# Side-chain changes in a minibinder against serine acetyltransferase

The starting design is a 64-residue, three-helix minibinder that sits against a helical patch of a Bacillota serine acetyltransferase.

Target sequence: MYTKEEYRELLRVEVYGTKKLGLLARYDRRHRNPSTNAVYLMRKMQYYAGRGWLGRIISRRAQIKLVRRYNIFVGKNTIIGKGISFPHPTGIIIGQTVQIGERCKIFQGVTVGSRNNGDWKQGLQPHIGNDCTLFSGCAVIGAVTLGDKTIVGANAVMRCDSEPGSVWAGIPAREIKRGQV

Starting design: SDPDFSKEEQEEAYLIVRELLLRIRNGLDEDGVKEAEEIREEAEKNPGNSPVARRILEAFRELL

The binder covers the target's hydrophobic Trp53, Leu54, Ile57 and Ile58, while its glutamates pair with the target's surrounding Lys44, Arg51, Arg56, Arg60 and Arg61. Every structure here is predicted, and every binding outcome is inferred from those predictions without measurement.

Each step modifies the best design so far. Residues belong to the binder unless assigned to the target.

## Step 1: Ser1 to Gln, Ala13 to Pro, Glu42 to Asn

Ser1 has no steady target contact, Ala13 touches target Ile58, and Glu42 meets target Trp53 and Arg56. The three changes together give a worse predicted binder and are dropped.

Asn42 loses the salt bridge to target Arg56. Pro13 adds contact with target Leu54, but Asp4 and Glu9 let go of target Arg51. Lost charge pairing and proline strain in the first helix may both contribute.

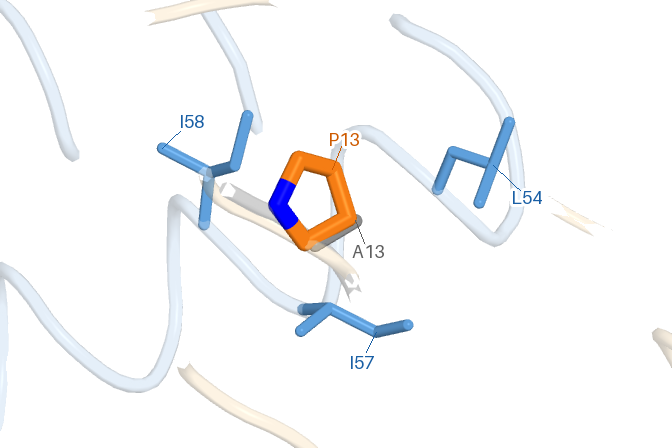
Ala13 to Pro, with the old side chain gray, the new one orange, and target Leu54, Ile57 and Ile58 blue. Throughout, dashed lines are the polar contacts of just the one model drawn; only those that persist from model to model count as bonds in the text.

## Step 2: Ile16 to Thr, Ile56 to Val

Ile16 rests against target Ile57, Ile58 and Arg61, and Ile56 against target Trp53. Against the target, this pair makes for a far worse predicted binder.

Thr16 no longer reaches target Ile58, and Val56 only grazes target Trp53. Either smaller side chain could leave hydrophobic surface poorly covered.

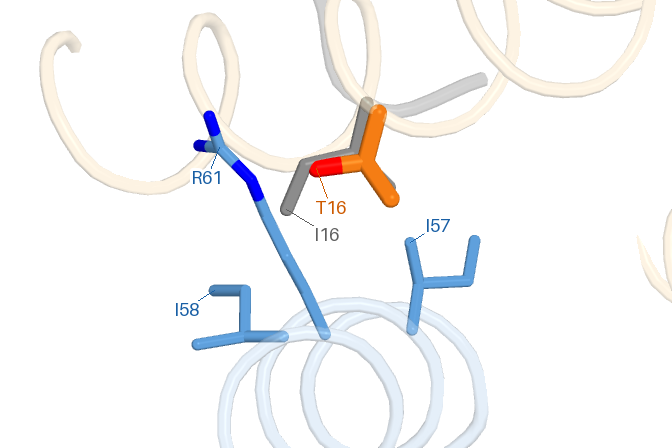
Ile16 to Thr beside target Ile57, Ile58 and Arg61.

## Step 3: Glu35 to Trp

Glu35 forms a salt bridge with target Arg60. The computed binding outlook for tryptophan here is likely neutral, so the starting design stays.

Trp35 lies against target Ile57 and Arg60, and this packing may roughly repay the lost charge pair.

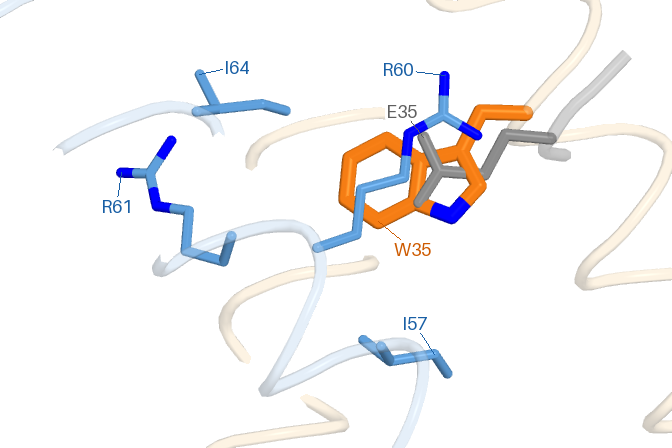
Glu35 to Trp beside target Ile57, Arg60, Arg61 and Ile64.

## Step 4: Gly32 to Tyr

Gly32 lies in a loop, without lasting target contact. Following its change to tyrosine, the modelled complex is about equally stable, and glycine stays.

Tyr32 touches target Ile64 and hydrogen-bonds to target Arg68, which also pairs with Asp29. These added contacts bring no evident benefit.

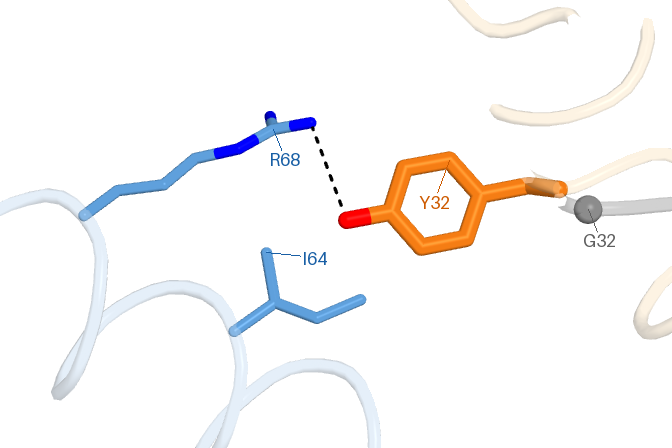
Gly32 to Tyr beside target Ile64 and Arg68.

## Step 5: Leu22 to Ile, Asp31 to Glu, Glu35 to Trp

Of these residues, only Glu35 engages the target, at its Arg60. The combination gives a better predicted binder and becomes the best design so far.

Trp35 again covers target Ile57 and Arg60, while Ile22 and Glu31 make no steady contact. Since tryptophan alone is neutral, the gain may come from its companions or from the combination.

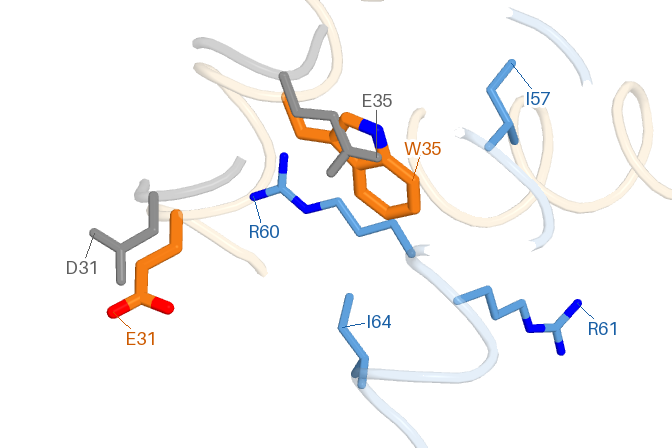
Glu35 to Trp and Asp31 to Glu, with target Ile57, Arg60, Arg61 and Ile64.

## Step 6: Glu12 to Lys

Glu12, in the first helix, pairs with target Lys44 and touches target Ile58. Reversing its charge makes for a worse binder in the prediction.

Lys12 loses both interactions and puts a positive charge near target Lys44. That probably outweighs new contacts elsewhere, including a salt bridge from Asp29 to target Arg60.

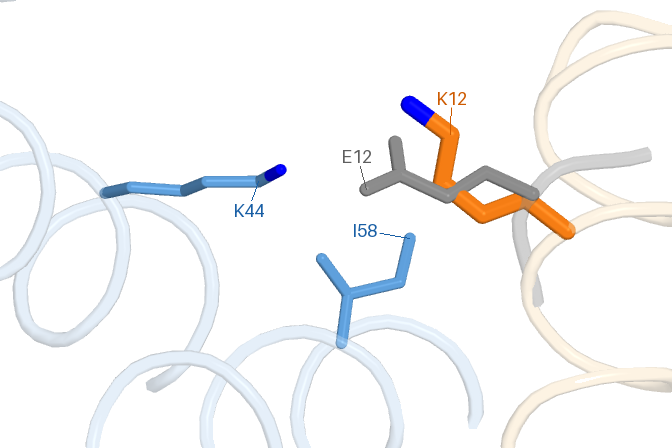
Glu12 to Lys beside target Lys44 and Ile58.

## Step 7: Trp35 to Leu

Trp35, in the second helix, spans target Ile57 and Arg60. With leucine, the predicted binding outlook is likely negative.

Leu35 touches only target Arg60. It seems to offer neither the reach of tryptophan nor the charge pairing of glutamate.

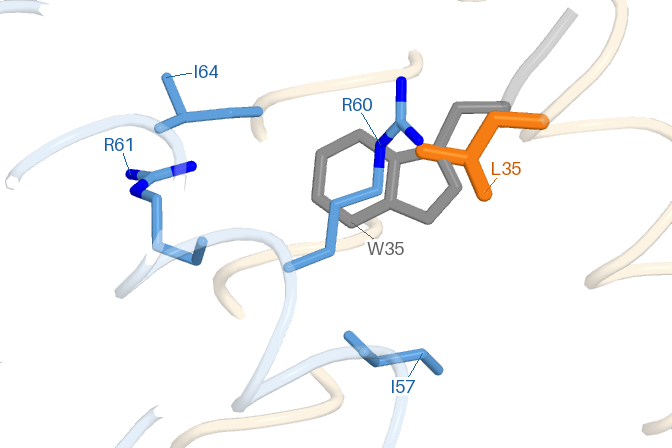
Trp35 to Leu beside target Ile57, Arg60, Arg61 and Ile64.

## Step 8: Val17 to His, Ala53 to Ile

Val17 contacts target Ile57, and Ala53 contacts target Trp53. Following both changes, the complex is predicted to be far less stable.

The binder cannot be placed reliably, so its new contacts are unknown. Either larger side chain might crowd a closely fitted interface.

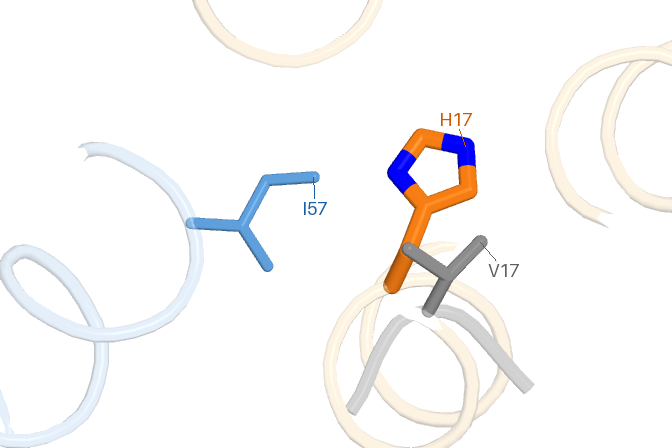
Val17 to His beside target Ile57.

## Step 9: Pro3 to Asp

Pro3, in the N-terminal loop, makes no persistent contact with the target. Aspartate here gives a better predicted binder and is carried forward.

Asp3 also lacks a steady partner, so contacts do not explain the gain. Altered loop flexibility or long-range attraction to the basic patch is possible.

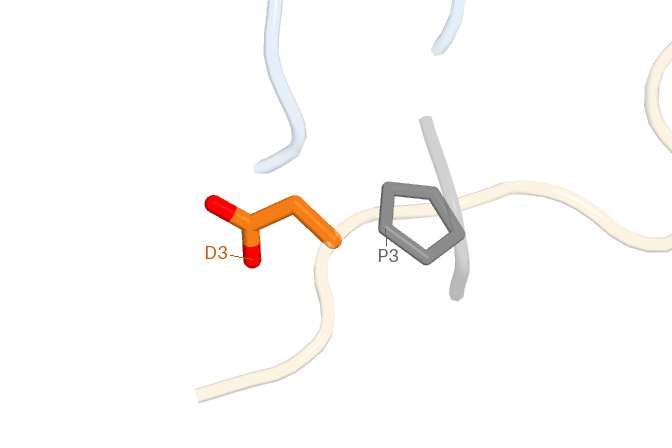
Pro3 to Asp, with the old binder laid onto the new pose and no target residue near enough to draw.

## Step 10: Glu42 to Val

Glu42, in the second helix, leans on target Trp53 and pairs with target Arg56. Against the target, valine makes for a far worse modelled binder.

Val42 keeps the packing but loses the salt bridge, as asparagine does in step 1. This suggests that the charge matters, although valine's poorer fit to a helix may add to the cost.

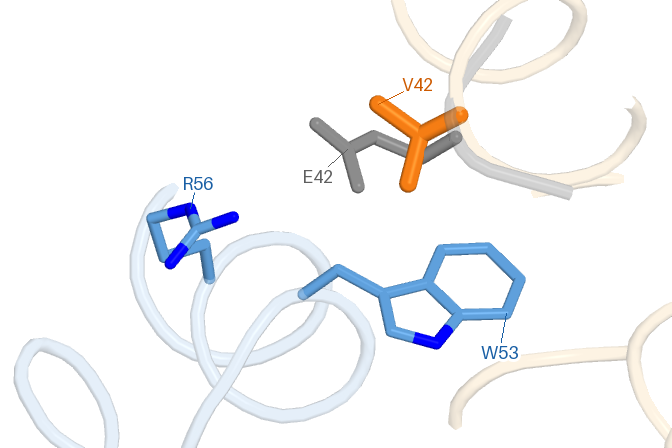
Glu42 to Val beside target Trp53 and Arg56.

## Step 11: Ile16 to Val

Ile16 reaches from the first helix to target Ile57, Ile58 and Arg61. The computed binding outlook for valine is likely negative.

Val16, one carbon smaller, loses target Ile58 just as threonine does. Isoleucine's extra length apparently fills that space.

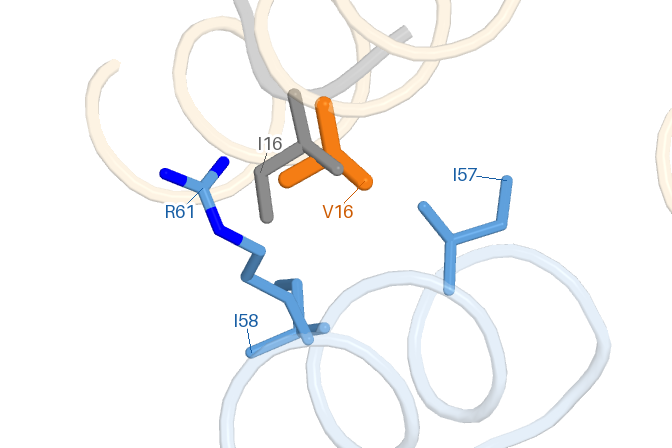
Ile16 to Val beside target Ile57, Ile58 and Arg61.

## Step 12: Ala53 to Ser

Ala53, in the third helix, sits against target Trp53. Following its change to serine, the modelled complex is less stable.

Ser53 still touches that tryptophan, which gains contacts with Ile39 and Asn46. However, Val52 loses target Leu54 and Trp35 loses a contact it now has with target Ile64. A hydroxyl in this nonpolar spot may shift the binder's seating.

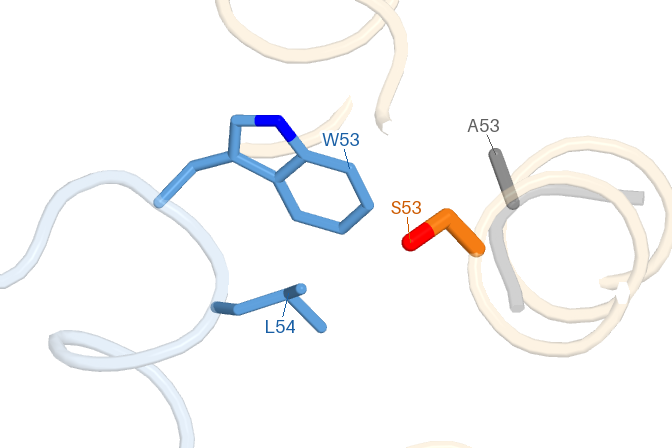
Ala53 to Ser beside target Trp53 and Leu54.

## Step 13: Glu19 to Asp

Glu19, in the first helix, pairs with target Arg61. Aspartate gives essentially no change in predicted binding, and glutamate stays.

Asp19 preserves the salt bridge, suggesting that either length of acid can serve here.

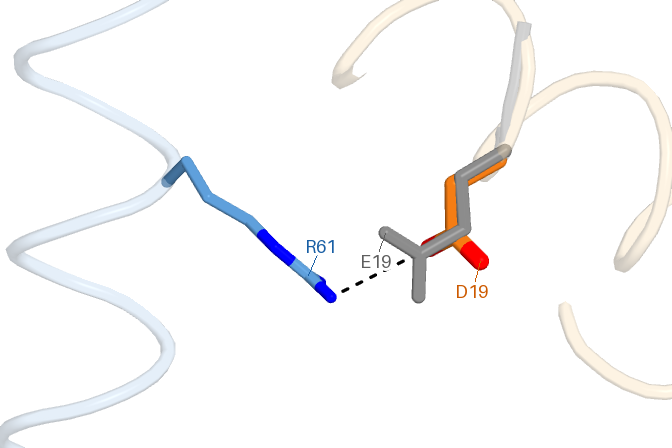
Glu19 to Asp beside target Arg61.

## Step 14: Arg23 to Asn, Trp35 to Leu, Ile39 to Leu

Arg23 lies near the like-charged target Arg68, Trp35 covers target Ile57, Arg60 and Ile64, and Ile39 touches target Ile57. Together the changes make for a far worse predicted binder.

Asn23 removes the like-charge pairing and Leu39 adds target Trp53, but Leu35 keeps only target Arg60, and Glu42 parts from target Arg56. Both losses echo earlier steps and plausibly contribute, though neither is isolated here.

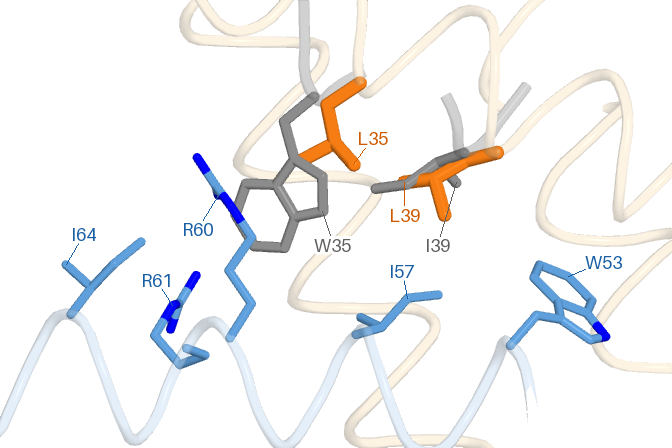
Trp35 to Leu and Ile39 to Leu, with target Trp53, Ile57, Arg60, Arg61 and Ile64.

## Step 15: Ser1 to Asp, Ile16 to Val, Trp35 to Leu

Ser1 has no regular partner, while Ile16 and Trp35 between them cover target Ile57, Ile58, Arg60, Arg61 and Ile64. The predicted binding outlook for this set is strongly negative.

Asp1 remains unengaged, Val16 loses target Ile58, and Leu35 holds no steady contact. The latter two changes are each unfavorable alone, and their costs probably accumulate.

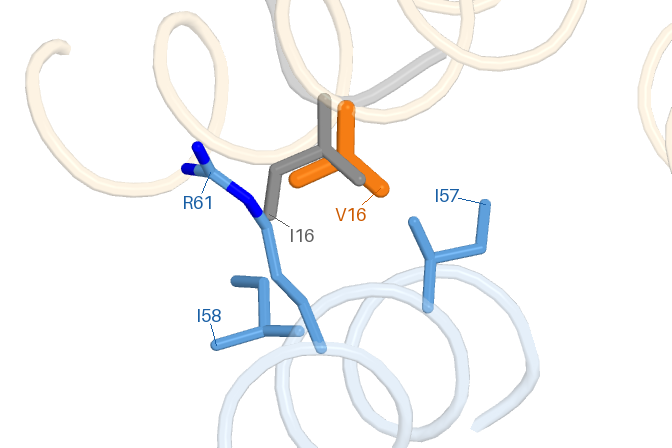
Ile16 to Val with target Ile57, Ile58 and Arg61.

## Step 16: Gly32 to Tyr, Pro47 to Ala

Neither loop residue Gly32 nor Pro47, in the second helix, steadily touches the target. Following both changes, the modelled complex is more stable, and both are kept.

Tyr32 meets target Ile64, Asp29 pairs with target Arg68, and Asn46 touches target Trp53. Ala47 stays off the interface but may relax its helix. Tyrosine alone is neutral in the starting design, so neither change can take sole credit.

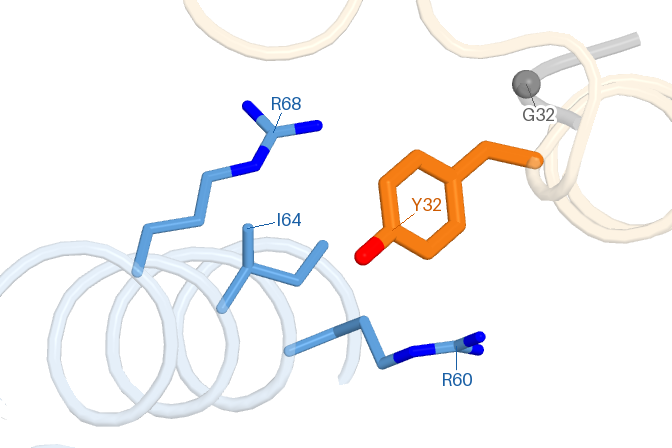
Gly32 to Tyr beside target Arg60, Ile64 and Arg68.

## The final design and what the target wants

The best design overall comes from step 16 and carries Asp3, Ile22, Glu31, Tyr32, Trp35 and Ala47. It is predicted to bind far better than the start, with a confidently modelled interface.

Final design: SDDDFSKEEQEEAYLIVRELLIRIRNGLDEEYVKWAEEIREEAEKNAGNSPVARRILEAFRELL

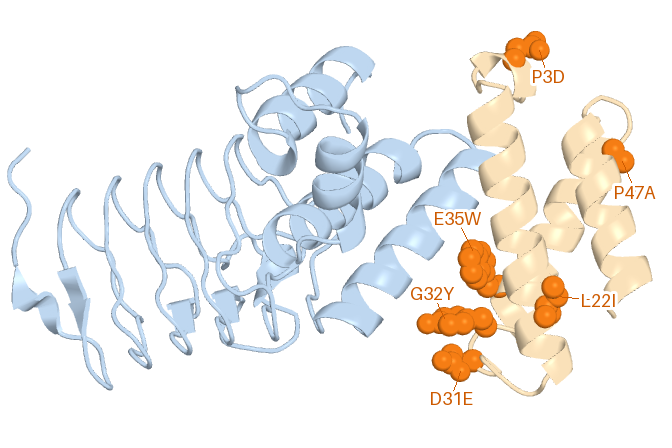
The final complex, with the target pale blue, the binder pale orange, and side chains that differ from the start as orange spheres.

The predictions favor close nonpolar cover of target Trp53, Leu54, Ile57 and Ile58. On the binder, that means a full-length isoleucine at 16, a small nonpolar residue at 53, and tryptophan over leucine at 35. Phe5, Ala13, Val17, Ile39, Val52 and Ile56 complete this surface, although none is tested alone.

Around it, the predictions favor acids facing the target's basic residues, notably Glu42 at target Arg56 and Glu12 at target Lys44, with either acid serving at binder position 19. They disfavor shortening the central hydrophobic side chains, removing or reversing the charges at 42 and 12, and introducing a hydroxyl at 53. Proline at 13 and extra bulk at 17 or 53 are suspect, but appear only in combinations. Positions outside the interface also deserve attention, since every predicted gain includes a change at one.